The starting design is an 80-residue minibinder modelled against a bacterial hydroxylase.

Target: MQVPEHTIHYLEIVTPDVAAVRELYEQAYGWRFRPEPALGNAVVAELSNGSRCGIRAPLRDTEAPTVRTYLRVADLDQAAQRAQQLGAQLAIDRMELGAHGTIAIFQIGGIEQGLWQLPR

Starting binder: SSRSRRARRAARLARAIRRVDEHLSPSSREFLERIERLEEEGGDEEEVEAASASASMILLFIMVQDPAAGRRILAVLRSD

Backbone model:
Amino acid sequence: MQVPEHTIHYLEIVTPDVAAVRELYEQAYGWRFRPEPALGNAVVAELSNGSRCGIRAPLRDTEAPTVRTYLRVADLDQAAQRAQQLGAQLAIDRMELGAHGTIAIFQIGGIEQGLWQLPR
Amino acid sequence: SSRSRRARRAARLARAIRRVDEHLSPSSREFLERIERLEEEGGDEEEVEAASASASMILLFIMVQDPAAGRRILAVLRSD
């Protein structure tokens, strides 16, 4: 099941206390997390609407905790270019995630927004 | 043999990252150490692909957050 284009496909939670956050979401919302090494060693839950949530530790001790969303897009390069034309800066213009697809991350207005192209 | 080559490449990248980046979180360091061990212990196609993707992902985030560290990692990879 896939979420509609331009809606949230993936919720990325970066936290120094993965266990505490995971336990809260499991207990409060019934989400079931499994390890996913290919996504930065996240634990990932598949949600009932077809979106996913991943919880991971910071990759570096200087990485601030955050919640980042990734919008599903049909064509990553086109969507990233469109965001740039509308004033965004690309932090990551293309990252291949193998079987998980491809992502980009742009910055505008002090926030980071992800884009996710699922495999064909 | 192609799987071994991919595992060796992922391990080399993981080792370069651990050698250079002094700011790796403990969990990242531990994870990269596991990727390095795939070279000796082996792994199936899924494990090798995940290791390759994860090591690359970590490098790209380092290059965004700390370009100087990223450049040092690339230099280590080139000199090896």

The binder's loop around H23 and S25 runs alongside the target loop carrying L59, R60 and D61, making backbone hydrogen bonds, while binder D21 and D66 form salt bridges with R60. On the binder's second helix, F31 rests against target P37 and N41. Its third helix presents M57, L60, F61 and V64 to a largely hydrophobic patch that includes target L39, L59, I92 and M95.

All structures and binding effects here are computed, with nothing measured. Each variant is built on and compared with the template, the best design so far. Mutations always refer to the binder.

Q: What happens with L to A at position 24 and D to A at position 66?

A: A large predicted loss. Binder L24 only grazes the target, but D66 pairs with target R60, and alanine has no charge to offer. No reliable pose emerges, so neither loop mutation can be singled out.

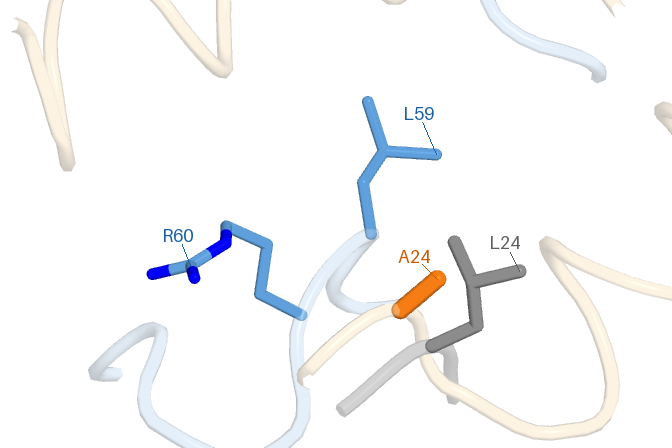
L to A at position 24 near target L59 and R60, with the old side chain gray, the new one orange and target residues blue. Each close-up shows one of several predicted models, with close polar atoms joined by dashes; some don't hold up in repeat predictions, and the text doesn't count them.

Q: How about H to D at position 23 and S to Q at position 25?

A: Predicted binding holds level. Binder D23 trades a hydrogen bond to target D61 for a salt bridge with R60. Q25 adds packing but gives up serine's side-chain hydrogen bonds to the target backbone. Both keep their backbone-to-backbone bonds, which may be why the swaps are tolerated.

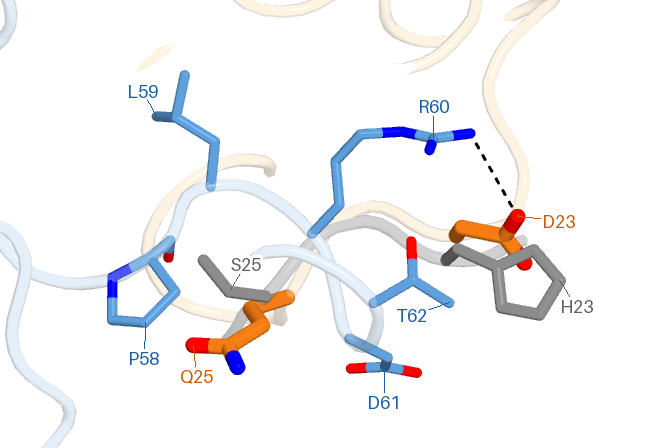
The mutations at 23 and 25 beside target P58 through T62.

Q: What do L to M at position 24 and S to N at position 27 do?

A: They bring a predicted loss. Binder M24 stays marginal, like the leucine, while N27 on the second helix gains a hydrogen bond to target N41 and packs against A57. These contacts don't account for the drop.

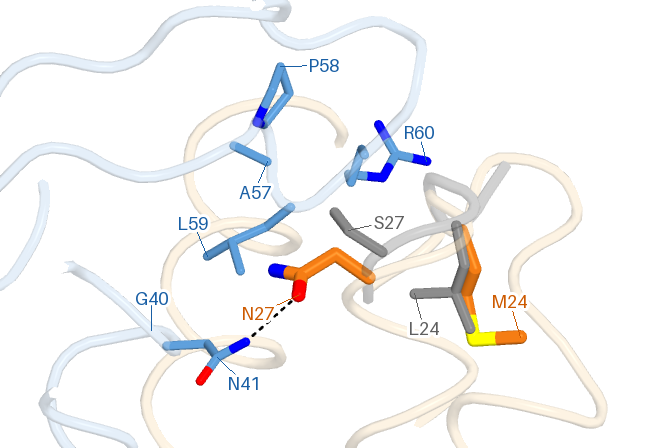
The mutations at 24 and 27 with target N41, A57, L59 and R60.

Q: And A to I at position 53 with M to F at position 57?

A: A large predicted gain, and this becomes the template. On the third helix, binder A53 hardly reaches target A38, whereas isoleucine packs on both A38 and L97. F57 keeps methionine's contacts with target L39, G40 and M95 and adds L59. Binder I62 also settles against target R60. Together, the larger hydrophobic side chains probably fill the interface better.

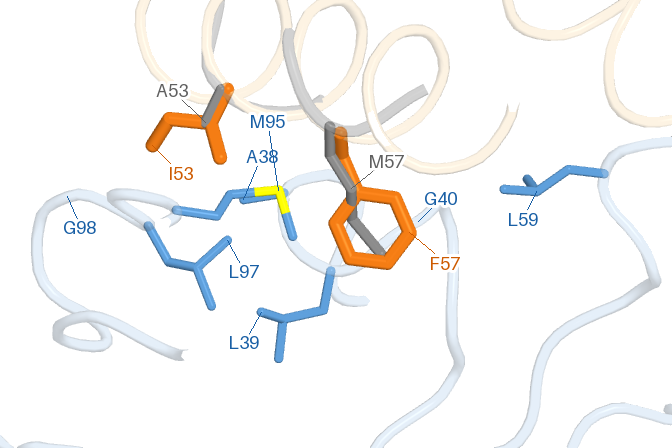
The mutations at 53 and 57 among target A38, L39, L59, M95 and L97.

Q: What comes of F to L at position 31 and D to F at position 66?

A: The predicted loss is large. Binder L31 retains only a faint touch on target P37 and N41. F66 packs against target R60, T62 and E63 but cannot form a salt bridge. Both variants lacking D66 fare badly, suggesting that its charge matters, though each has a second mutation.

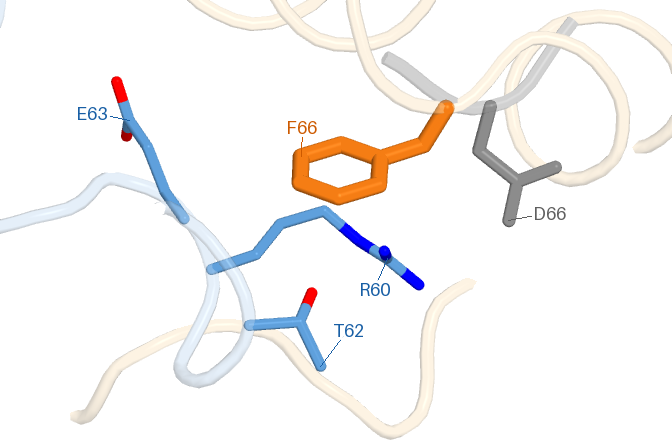
D to F at position 66 beside target R60, T62 and E63.

Q: Where do I to L at position 53 and F to W at position 57 lead?

A: To a predicted loss. Binder L53 meets the same target residues as isoleucine. W57 picks up target L97 but lets go of L59, and binder F61 loses target M95. The bulkier ring may disturb the packing nearby.

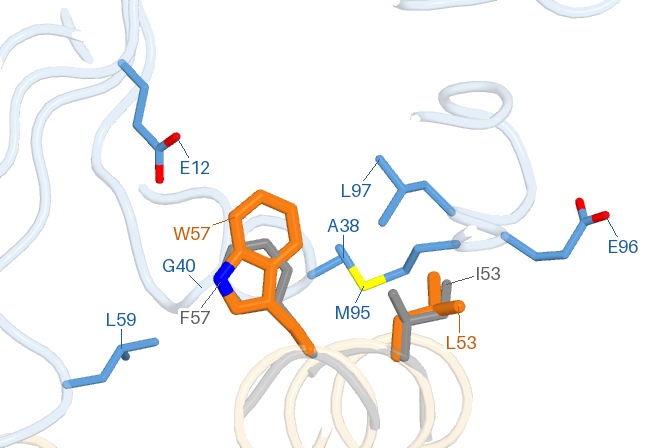
The mutations at 53 and 57 near target A38, L59, M95 and L97.

Q: What about F to Y at position 31 and I to A at position 62?

A: This too is a predicted loss. Binder Y31 keeps target N41 but loses P37, and A62 is too short to do more than brush target R60. Either reduction in packing could be responsible.

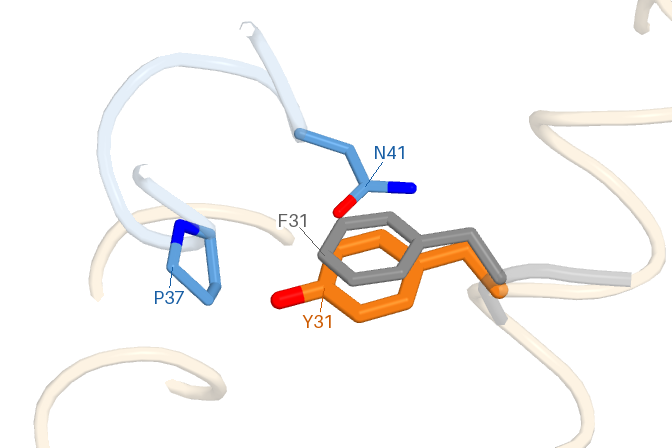
F to Y at position 31 next to target P37 and N41.

Q: How does the binder take A to D at position 50 and I to V at position 62?

A: With no real predicted change. Binder D50 rests on target P37, which alanine only skims. V62 still packs against target R60, so a smaller branched side chain seems sufficient there.

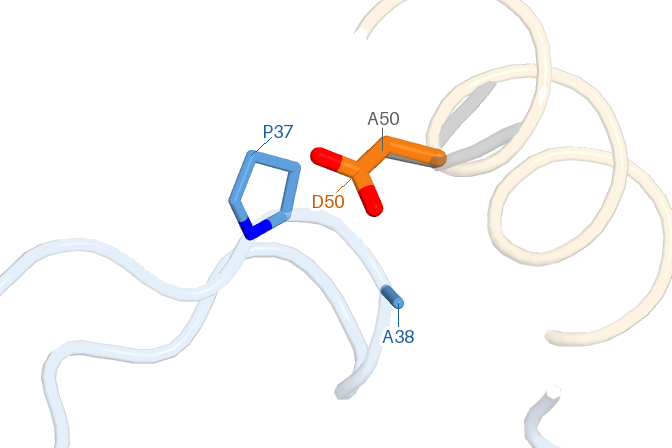
A to D at position 50 by target P37 and A38.

Q: What follows from S to T at position 27 and V to P at position 64?

A: A large predicted loss. Binder T27 remains peripheral. P64 keeps target A91 but loses I92, and binder I62, Q65 and D66 all lose packing on the target's R60 loop. Proline lacks the backbone NH a helix relies on, so it may distort the end of the third helix.

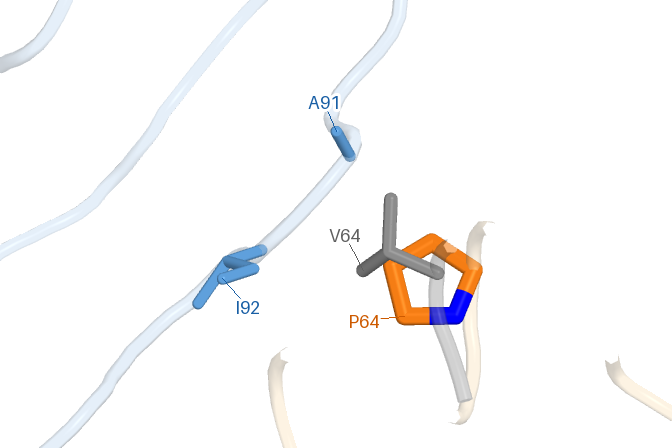
V to P at position 64 facing target A91 and I92.

Q: What if F goes to L at position 31 and F to W at position 61?

A: The prediction is essentially unchanged. Binder L31 again makes little contact. W61 holds target L59, I92 and I105, loses M95 and reaches R68 and E112. Unless tryptophan is compensating, leucine at 31 costs little, which points toward position 66 in the earlier pairing.

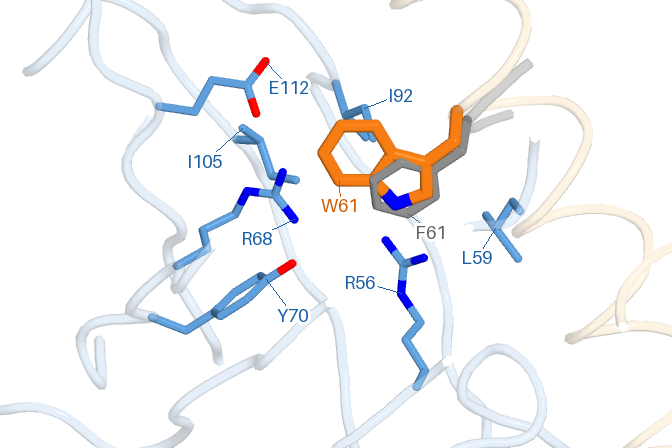
F to W at position 61 among target L59, R68, I92, I105 and E112.

Q: How do D to T at position 44 and V to A at position 64 fare?

A: They give a predicted gain and join the template. Binder position 44, in a loop, makes no lasting target contact before or after. A64 touches target A91 but not I92 in this model, while binder S54 gains target A38. A smaller residue may let the helix settle, but the contacts offer no clear explanation.

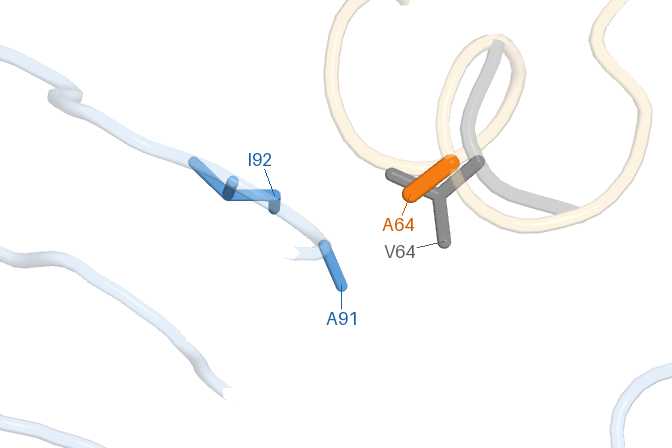
V to A at position 64 opposite target A91 and I92.

Q: What is the effect of L to M at position 24 and L to D at position 60?

A: A predicted loss. Binder M24 again hardly engages. D60 still touches target M95, but now sets a charge against a hydrophobic side chain, and binder F57 and F61 lose target L39 and I92, respectively. That mismatch is a plausible cause, although M24 also appears in an earlier loss.

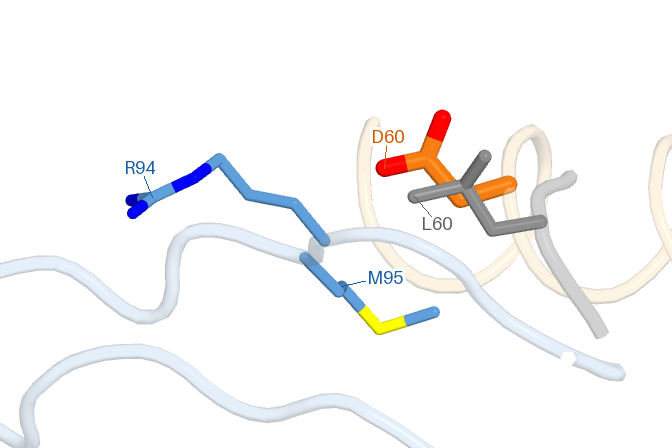
L to D at position 60 near target R94 and M95.

Q: And S to T at both positions 25 and 28?

A: The pair earns a predicted gain and is carried forward. Binder T25 keeps its hydroxyl bond to the backbone of target P58 and its backbone bond with L59. It gives up the hydroxyl bond to L59 but now packs on both residues. T28 preserves serine's bond to the L59 backbone. Threonine's extra methyl probably adds packing while leaving a hydroxyl available.

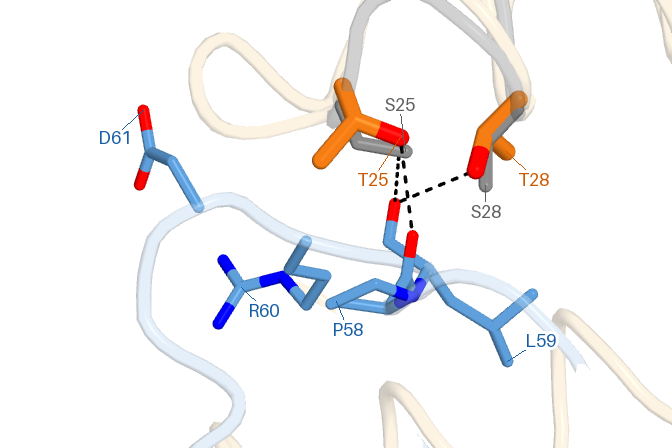
The mutations at 25 and 28 along target P58 through D61.

Q: What happens when F becomes Y at position 61 and I becomes M at position 62?

A: The result is a large predicted loss. Binder Y61 hydrogen-bonds to target E63 and keeps L59, but leaves I92, M95 and I105. M62 scarcely meets target R60, and binder F57 loses contacts too. The new hydroxyl may draw the ring away from the hydrophobic patch.

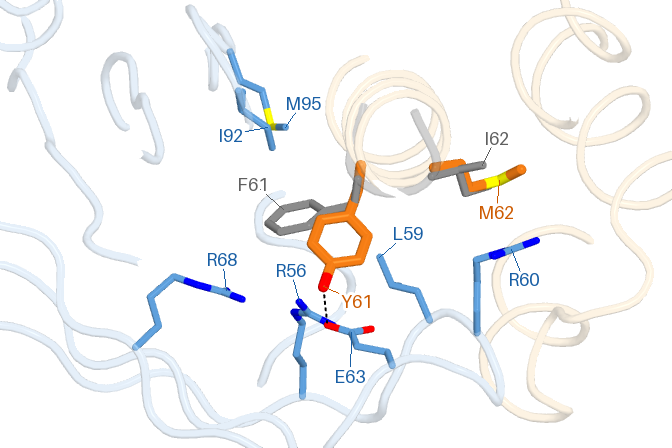
The mutations at 61 and 62 with target L59, R60, E63, I92 and M95.

Q: What about I to Q at position 53 and L to F at position 60?

A: Predicted binding is about even, but the pose changes. Binder Q53 leaves target A38 and L97 for target E63 and A64, bonding to the latter's backbone. F60 moves from target M95 to G40, R56 and L59. This tie therefore says little about either mutation in the original pose.

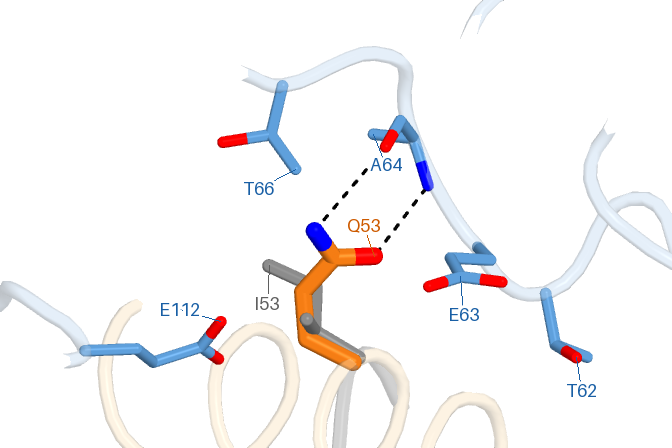
I to Q at position 53 near target E63 and A64, with the old binder laid onto the new pose.

Q: How do I to E at position 53 and S to V at position 54 turn out?

A: As a large predicted loss. Binder E53 keeps target A38 but loses L97, while V54 touches A38 as serine does. Binder A50 slips off that same residue. Glutamate likely suits this nonpolar spot poorly, though valine's added bulk could contribute.

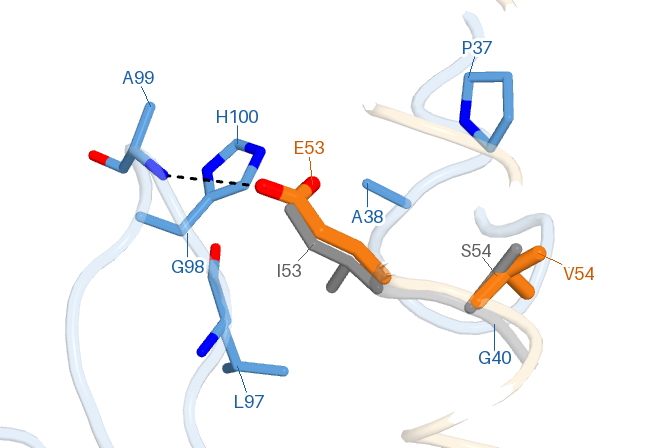
The mutations at 53 and 54 around target A38 and L97.

Q: What do F to N at position 61 and I to E at position 62 bring?

A: Another large predicted loss. Small, polar N61 on the binder keeps only target L59, leaving I92, M95 and I105. E62 touches target R60 without forming a salt bridge. As with tyrosine at 61, retreat from the hydrophobic patch is a likely cause.

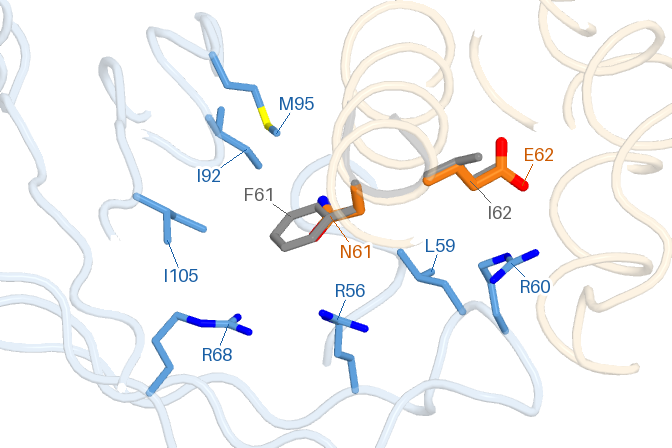
The mutations at 61 and 62 amid target L59, R60, I92, M95 and I105.

Q: And L to I at position 24 with R to L at position 34?

A: No appreciable predicted change. Binder I24 grazes target L59 and R60 just as leucine does. R34 has only a weak contact with target N41 in this template, so leucine gives up little by losing it.

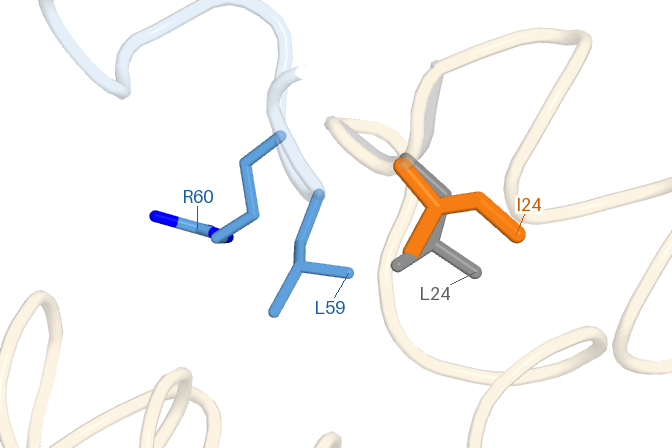
L to I at position 24 beside target L59 and R60.

The best design is the template carrying T25, T28, T44, I53, F57 and A64. It shows a large predicted gain over the start, with a confidently modelled interface.

Final binder: SSRSRRARRAARLARAIRRVDEHLTPSTREFLERIERLEEEGGTEEEVEAASISASFILLFIMAQDPAAGRRILAVLRSD

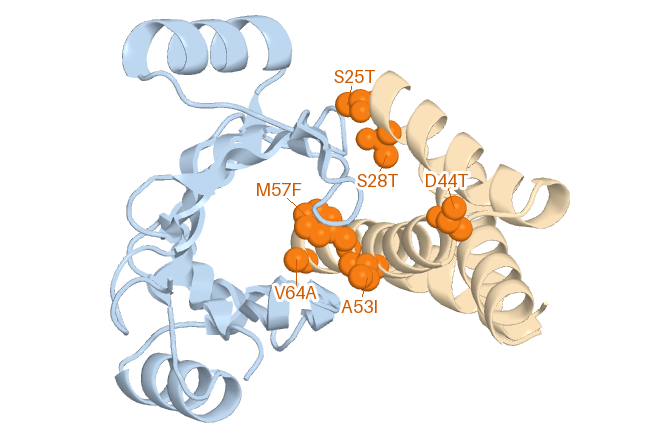
The final complex, with the target pale blue, the binder pale orange and side chains that differ from the start as orange spheres.

The predictions favor a binder that combines hydrophobic packing with a polar grip on the target's P58 to D61 loop. Since mutations come in pairs, each single-position preference is an inference.

On the third helix, they favor I53 against target A38 and L97, F57 against L39, G40, L59 and M95, and a nonpolar residue at 60 over M95. Binder position 61 suits a large hydrophobic ring, F or perhaps W, reaching target L59, I92 and I105. Isoleucine or valine fits at binder 62, and alanine at 64.

Along the target loop, they favor threonines at binder 25 and 28, backbone hydrogen bonds from 23 and 25, and the acidic D21 and D66 around target R60.

The changes to avoid are those seen in predicted losses: removing the charge at binder 66, placing acids at 53, 60 or 62, putting Y or N at 61, and introducing proline at 64. Extra bulk or a new hydrogen bond is a poor trade when it costs established hydrophobic packing.